Editing a nanobody against an EthD domain-containing protein

The target is an EthD domain-containing protein from Alphaproteobacteria: MFKAIILLKRRDDLPEAQFRDWWLSGHAPLVRQLPGLRKAVFNLLHEAPYDGVSELWFDSQADFEAAYATEAGKAVAADTLAHVSARIRMLAEEHVIVGA

The starting nanobody, numbered sequentially along its chain, is: EVQLVESGGGLVQAGGSLRLSCAASGFTFSIYLTTWYRQAPGKEREWVAAIDSDGYTNYADSVKGRFTISRDNSKNTVYLQMNSLKPEDTAVYYCNVAVELRGGKIKHYWGQGTQVTVSS

The two are predicted to dock like this:
């Protein structure tokens, strides 16, 4: 399973509460439309250099890249750019140490 | 040494066009987001447009359809093409680059600004 980890920092002129409301209520519905997305988790950070971390699971890196090339993926990327001063995508190989 | 140099501002009549440039040099770190802001006299700084390293863009509602942000990686330069300019677009325009440092820290670099004045 392939995982993308995305760190988000809100714009300085955007209040934290407005960023959180956008992210969970406005942005998350767009993420649900990504083709090939198996699982998504949004993590609100506290007392950290970033405001949020999203985790997105796909079958492969190619599936992740293809998802973001679709109209749904372009909408996700564009929506993010309107709300952040930084967005860092990290590609991860997940190793489960303790499972359910 | 890291430097951002904005250029392309000036005086233009309403309906005219200008192209702003944000040339980056000295950056050794891999990923950044480039954002244009503007600040008119007596007003708060306003977000205008952004472009990421993959080429995705977005714009403030007030400039959508008139401004276009683009990037030339060969010159390490981001452009803001401003068409159909209005007196309300008069402001100092700043570029901001967000750079990922080691340890996942983000550092922002600001240019000194370029003045855009749109006369009626």

All structures and outcomes described here are computed predictions, and none has been confirmed by experiment.

Trial 1 tries I31D in CDR1 and N58V in CDR2, and predicted binding holds steady. Position 31 has no consistent contact with either side chain. Valine at 58 gives up asparagine's hydrogen bond to the backbone of target A78 but lies against both A78 and L81, plausibly an even trade, although contacts elsewhere also shift. The starting design remains the parent, the best design so far.

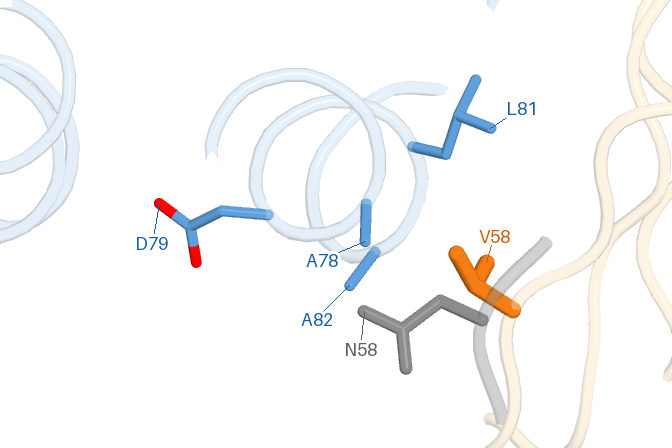
N58V beside target A78, D79, L81 and A82, with the old side chain gray, the new one orange and target residues blue. Dashes in these pictures mark polar contacts in a single prediction; the discussion ignores those that don't recur across predictions.

Introduced together in trial 2, D52W in CDR2 and E100L in CDR3 severely compromise predicted affinity. In the parent, D52 forms a salt bridge with target R87 and E100 rests against target I88. The variant cannot be placed reliably on the target, so contacts cannot apportion the loss. Both edits are dropped.

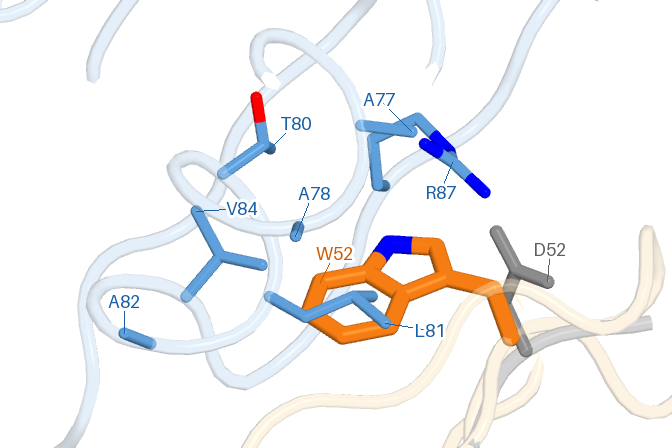
D52W, with the variant laid onto the parent's pose, near target A78, L81 and R87.

Trial 3 makes D52W alone, and the predicted verdict is neutral for binding. The binder adopts a different pose, in which tryptophan lacks the salt bridge but covers A77, A78 and L81 on a target helix. The preceding loss therefore seems to require E100L, alone or in combination. The parent stays.

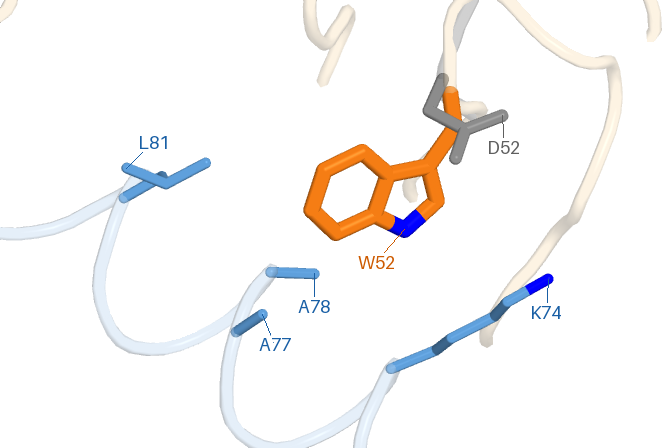
D52W, with the parent laid onto the new pose, near target K74, A77, A78 and L81.

Trial 4 looks at D52H, which is predicted to do little to binding. The pose again changes, and histidine meets only target A78, where aspartate reaches L81 and R87. The contacts do not explain what offsets the missing salt bridge, and the edit is not kept.

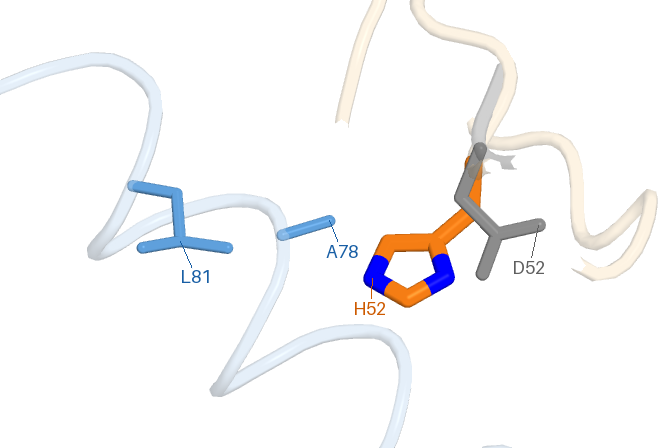
D52H, with the parent laid onto the new pose, near target A78 and L81.

For the L33R and Y56S variant of trial 5, modelled binding is far worse. In the parent, L33 of CDR1 contacts target V84 and S85, while Y56 of CDR2 lies against target K74 and A77 and hydrogen bonds to the Y68 backbone. No dependable pose emerges for the variant. Either crowding a charge into the leucine's place or removing the aromatic ring could be responsible, and both edits are discarded.

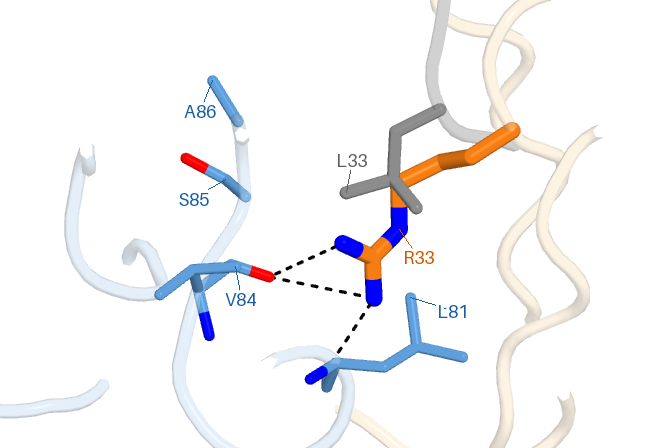
L33R beside target L81, V84, S85 and A86.

N58S, applied in trial 6, yields a tighter predicted binder. Serine keeps asparagine's contact with target A78, including the hydrogen bond to its backbone, and also meets L81. The shorter side chain may fit more closely against the helix while still donating a hydrogen bond, which valine cannot do. Although binder Y56 loses its contact with target K74, and binder I106 with target I88, this variant becomes the parent.

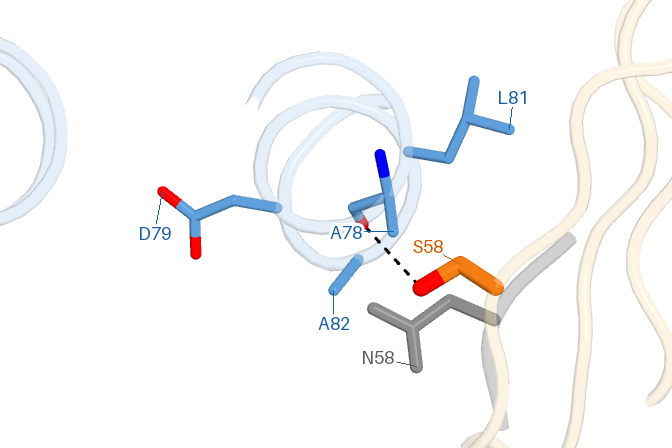
N58S beside target A78, D79, L81 and A82.

Trial 7 tries D52W on this new parent, and predicted binding drops sharply. The salt bridge to target R87 disappears and the pose changes, leaving tryptophan against target K74, A77, A78 and L81. These contacts resemble those of trial 3 and do not explain the different outcome, but the edit's cost evidently depends on the residue at binder position 58. D52 is retained.

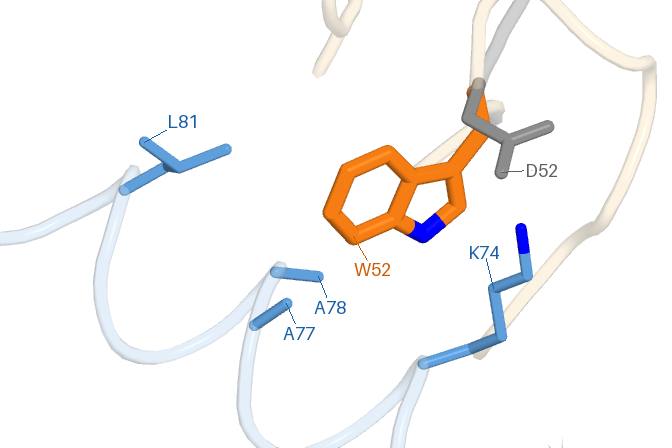
D52W, with the parent laid onto the new pose, beside target K74, A77, A78 and L81.

Introduced in trial 8, D52A and the CDR3 edit I106P leave predicted affinity roughly conserved. Alanine still touches target L81 without the salt bridge, and proline holds target Y50 while losing A86. Binder Y56 gains a contact with target Y68, which may compensate. The salt bridge thus appears dispensable in this combination, but the parent is unchanged.

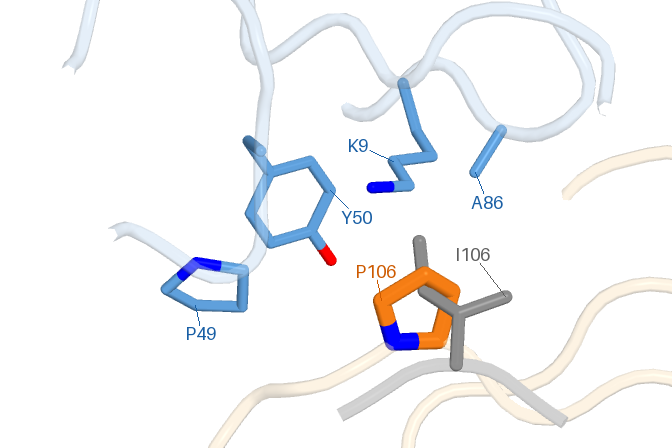
I106P beside target K9, P49, Y50 and A86.

Trial 9 pairs S58L with G104A in CDR3, and the computed verdict is neutral. In an altered pose, leucine lies against target A75 in place of serine's contacts with A78 and L81. Position 104, which only grazes target P49 and Y50 as glycine, now forms a hydrogen bond between its backbone and that of target R87. Gains and losses may cancel, and neither edit is kept.

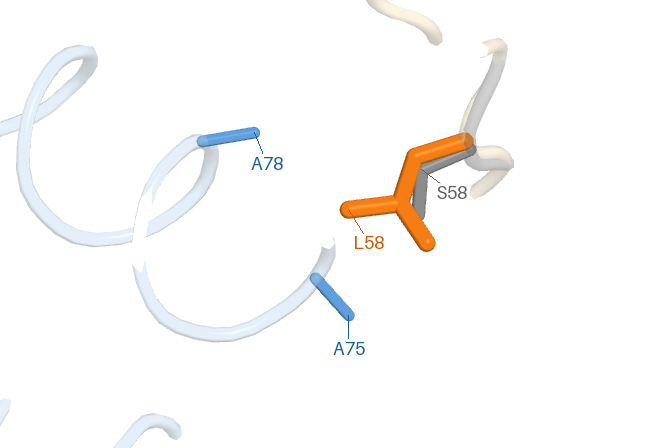
S58L, with the parent laid onto the new pose, near target A75 and A78.

Trial 10 looks at Y32I in CDR1, which is predicted to enhance binding greatly. Tyrosine makes no lasting contact, and isoleucine only brushes the target strand at A86, R87 and I88, too little to explain the gain directly. Elsewhere, binder D52 regains its packing against target R87, and binder I106 against target I88. The smaller side chain may let the neighbouring loops settle onto the strand. Y32I joins N58S in the parent.

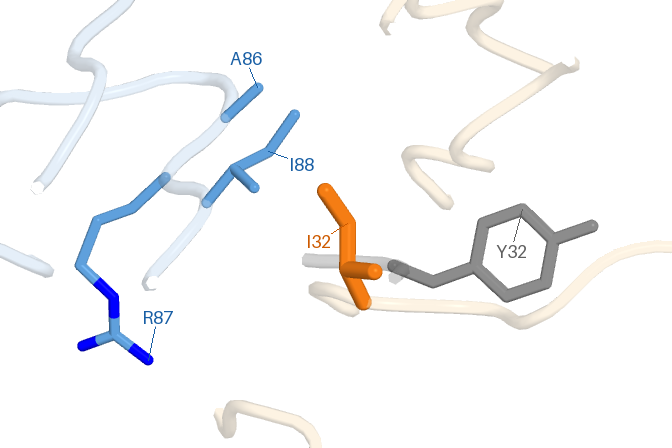
Y32I beside target A86, R87 and I88.

For the D54E variant of trial 11, modelled binding is essentially no different. Both acids at this CDR2 position form a salt bridge with target R89, suggesting that the flexible arginine accommodates the extra methylene group. The parent keeps D54.

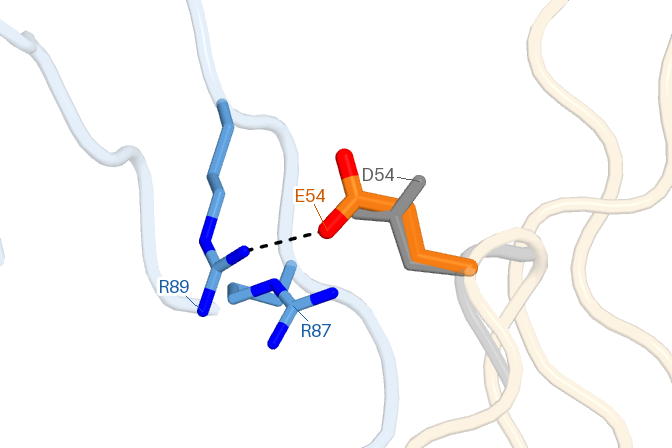
D54E beside target R87 and R89.

T57S and G104R, applied in trial 12, yield a binder predicted to be equivalent to the parent. Position 57 in CDR2 stays at the margin of target A78 and L81. Arginine preserves the hydrogen bond from the backbone at 104 to target Y50 and adds contacts with I88 and M90. The cost of placing a charge beside these nonpolar residues may offset the added packing. Neither edit is carried forward.

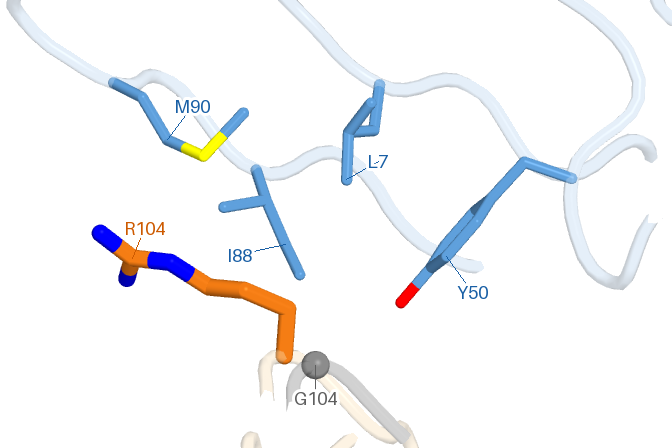
G104R beside target L7, Y50, I88 and M90.

Trial 13 tries Y56F with the reversion S58N, and predicted binding holds steady. The pose shifts, so that the ring at 56 leaves target Y68 and A77 to lie against E71, K74 and A75. Asparagine lacks serine's hydrogen bond to target A78 and scarcely reaches A75. The effects of the two edits cannot be separated, and the parent stands.

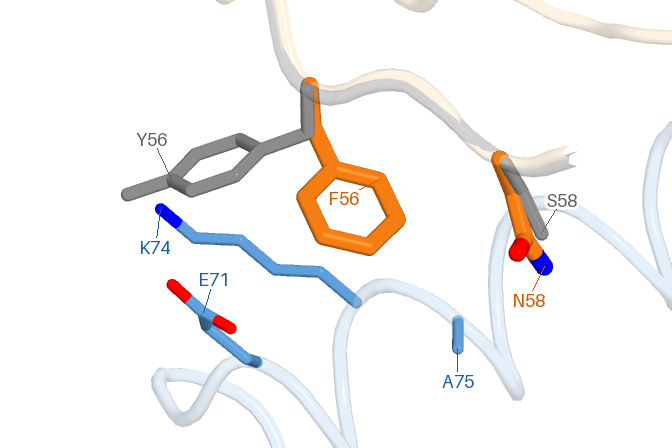
Y56F and S58N, with the parent laid onto the new pose, near target E71, K74 and A75.

Introduced in trial 14, Y56F and G104F improve predicted affinity. F56 loses the hydrogen bond to the target Y68 backbone but stays against Y68, K74 and A77. F104 keeps its backbone hydrogen bond to target Y50 and adds a ring over L7, I88 and M90, nonpolar residues on the target's strands. Covering this patch with an uncharged side chain is a plausible source of the gain, although neither edit is tested alone. Both enter the parent.

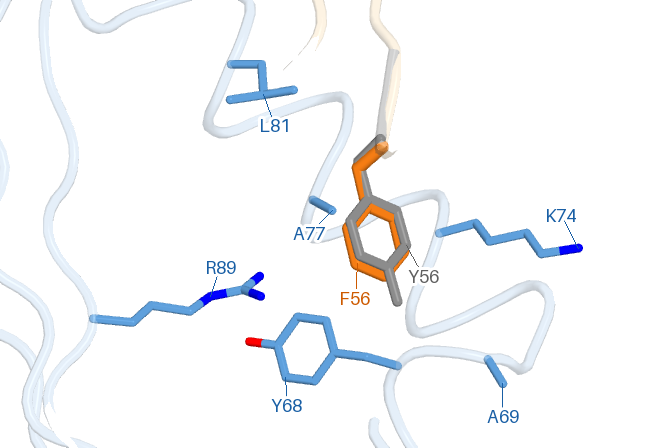
Y56F beside target Y68, A69, K74, A77, L81 and R89.

Trial 15 makes T57I, and the predicted verdict is neutral. Isoleucine, like threonine and serine before it, only skims target A78 and L81, so this side chain probably contributes little. Binder D52 packs less closely against target R87 without evident cost. The edit is not kept.

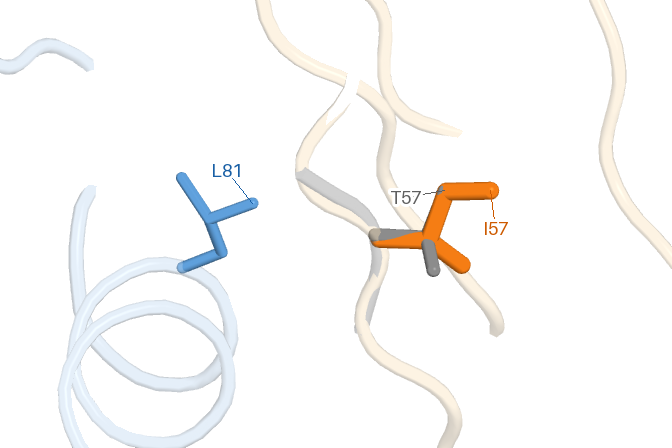
T57I beside target L81.

Trial 16 looks at A98Q in CDR3, which is predicted to reduce binding greatly. Alanine makes only glancing contact with target S85, whereas glutamine meets A86 and hydrogen bonds to the R87 backbone. However, binder L33 loses target S85 and binder F104 loses target L7. The longer side chain may wedge the surfaces apart, costing more than its new bond provides. A98 remains.

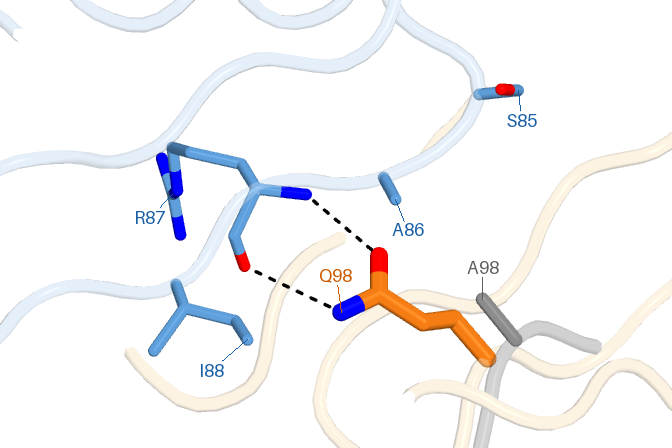
A98Q beside target S85, A86, R87 and I88.

For the D54N and E100Y variant of trial 17, modelled binding is worse. Uncharged asparagine loses the salt bridge to target R89 and finds no stable replacement. In the changed pose, tyrosine hydrogen bonds to target R87, where glutamate lies against I88. Removing two acids near the target's arginines may weaken electrostatic attraction, but neither edit is isolated. Both are discarded.

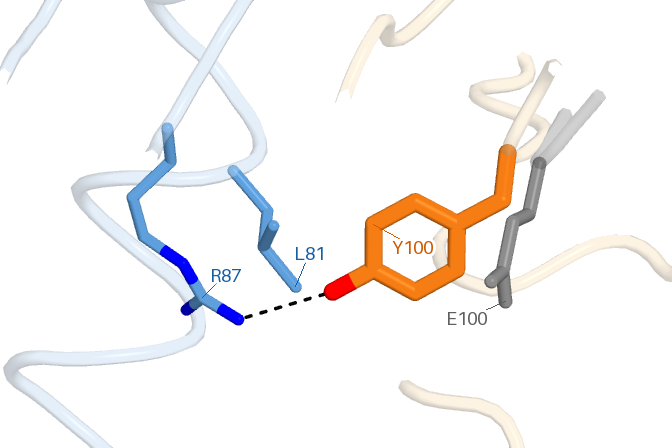
E100Y, with the parent laid onto the new pose, near target L81 and R87.

D52M and I106Y, applied in trial 18, yield a looser predicted binder. The pose changes, and methionine touches only target A78, without the salt bridge to R87. Tyrosine gives up isoleucine's contacts with target Y50 and I88 to lie against L81, S85 and A86, its backbone hydrogen bonding to that of S85. The new contacts apparently do not repay those lost, and either edit could be responsible. Neither is kept.

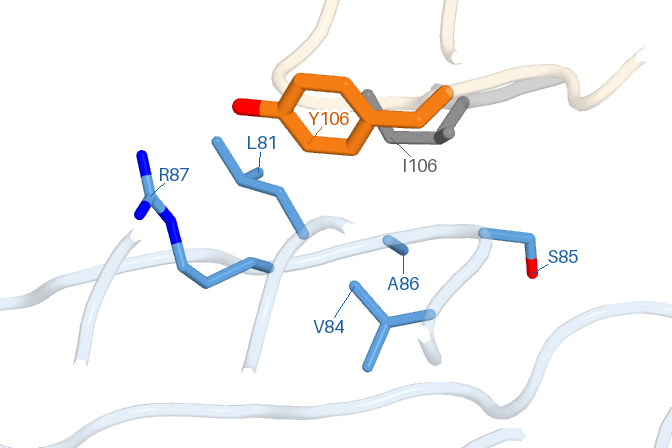
I106Y, with the parent laid onto the new pose, near target L81, V84, S85, A86 and R87.

The best design overall is that of trial 14, carrying Y32I, Y56F, N58S and G104F. It is predicted to bind far better than the starting nanobody, with a confidently modelled interface.

Its sequence is: EVQLVESGGGLVQAGGSLRLSCAASGFTFSIILTTWYRQAPGKEREWVAAIDSDGFTSYADSVKGRFTISRDNSKNTVYLQMNSLKPEDTAVYYCNVAVELRGFKIKHYWGQGTQVTVSS

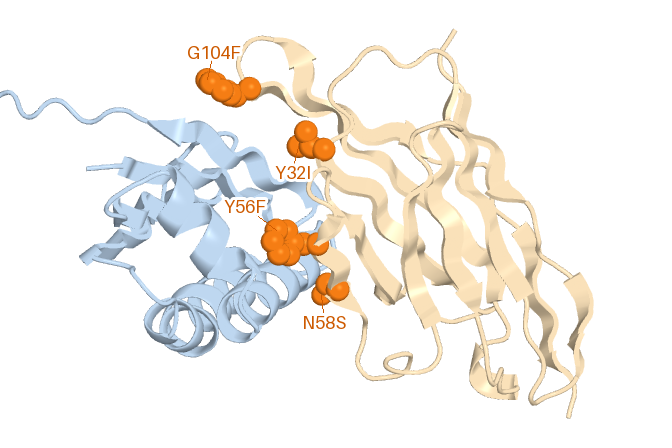
The final complex, with the target pale blue, the binder pale orange and the side chains changed by Y32I, Y56F, N58S and G104F as orange spheres.

Against this target, the predictions favor a binder that engages a helical surface and the adjoining strands together. On the helical side, they favor an aromatic ring at binder position 56 against target Y68, K74 and A77, and a small hydrogen bond donor, serine, at 58 against target A78 and L81. On the strands, they favor nonpolar side chains, with binder F104 over target L7, I88 and M90, and binder I106 against target A86, I88 and the loop residue Y50. Isoleucine is strongly preferred to tyrosine at binder position 32, despite making little direct contact.

Acids at binder positions 52 and 54 complement target R87 and R89, although 54 accepts either acid and 52 can lose its charge in some backgrounds. The remaining contacts come from binder L33 and H108 on target S85, binder E100 on target I88, and the framework residues Y37 and W47 around target R11.

The predictions argue against glutamine at binder position 98, where space seems limited, and against bulky residues at 52, which never bring a gain and are accompanied by an altered or uncertain pose. Replacing E100, neutralizing D54, and introducing L33R, Y56S or I106Y also warrant caution, though each appears only in a paired edit. Overall, the predictions favor added contacts that leave the existing pose and most of its packing intact.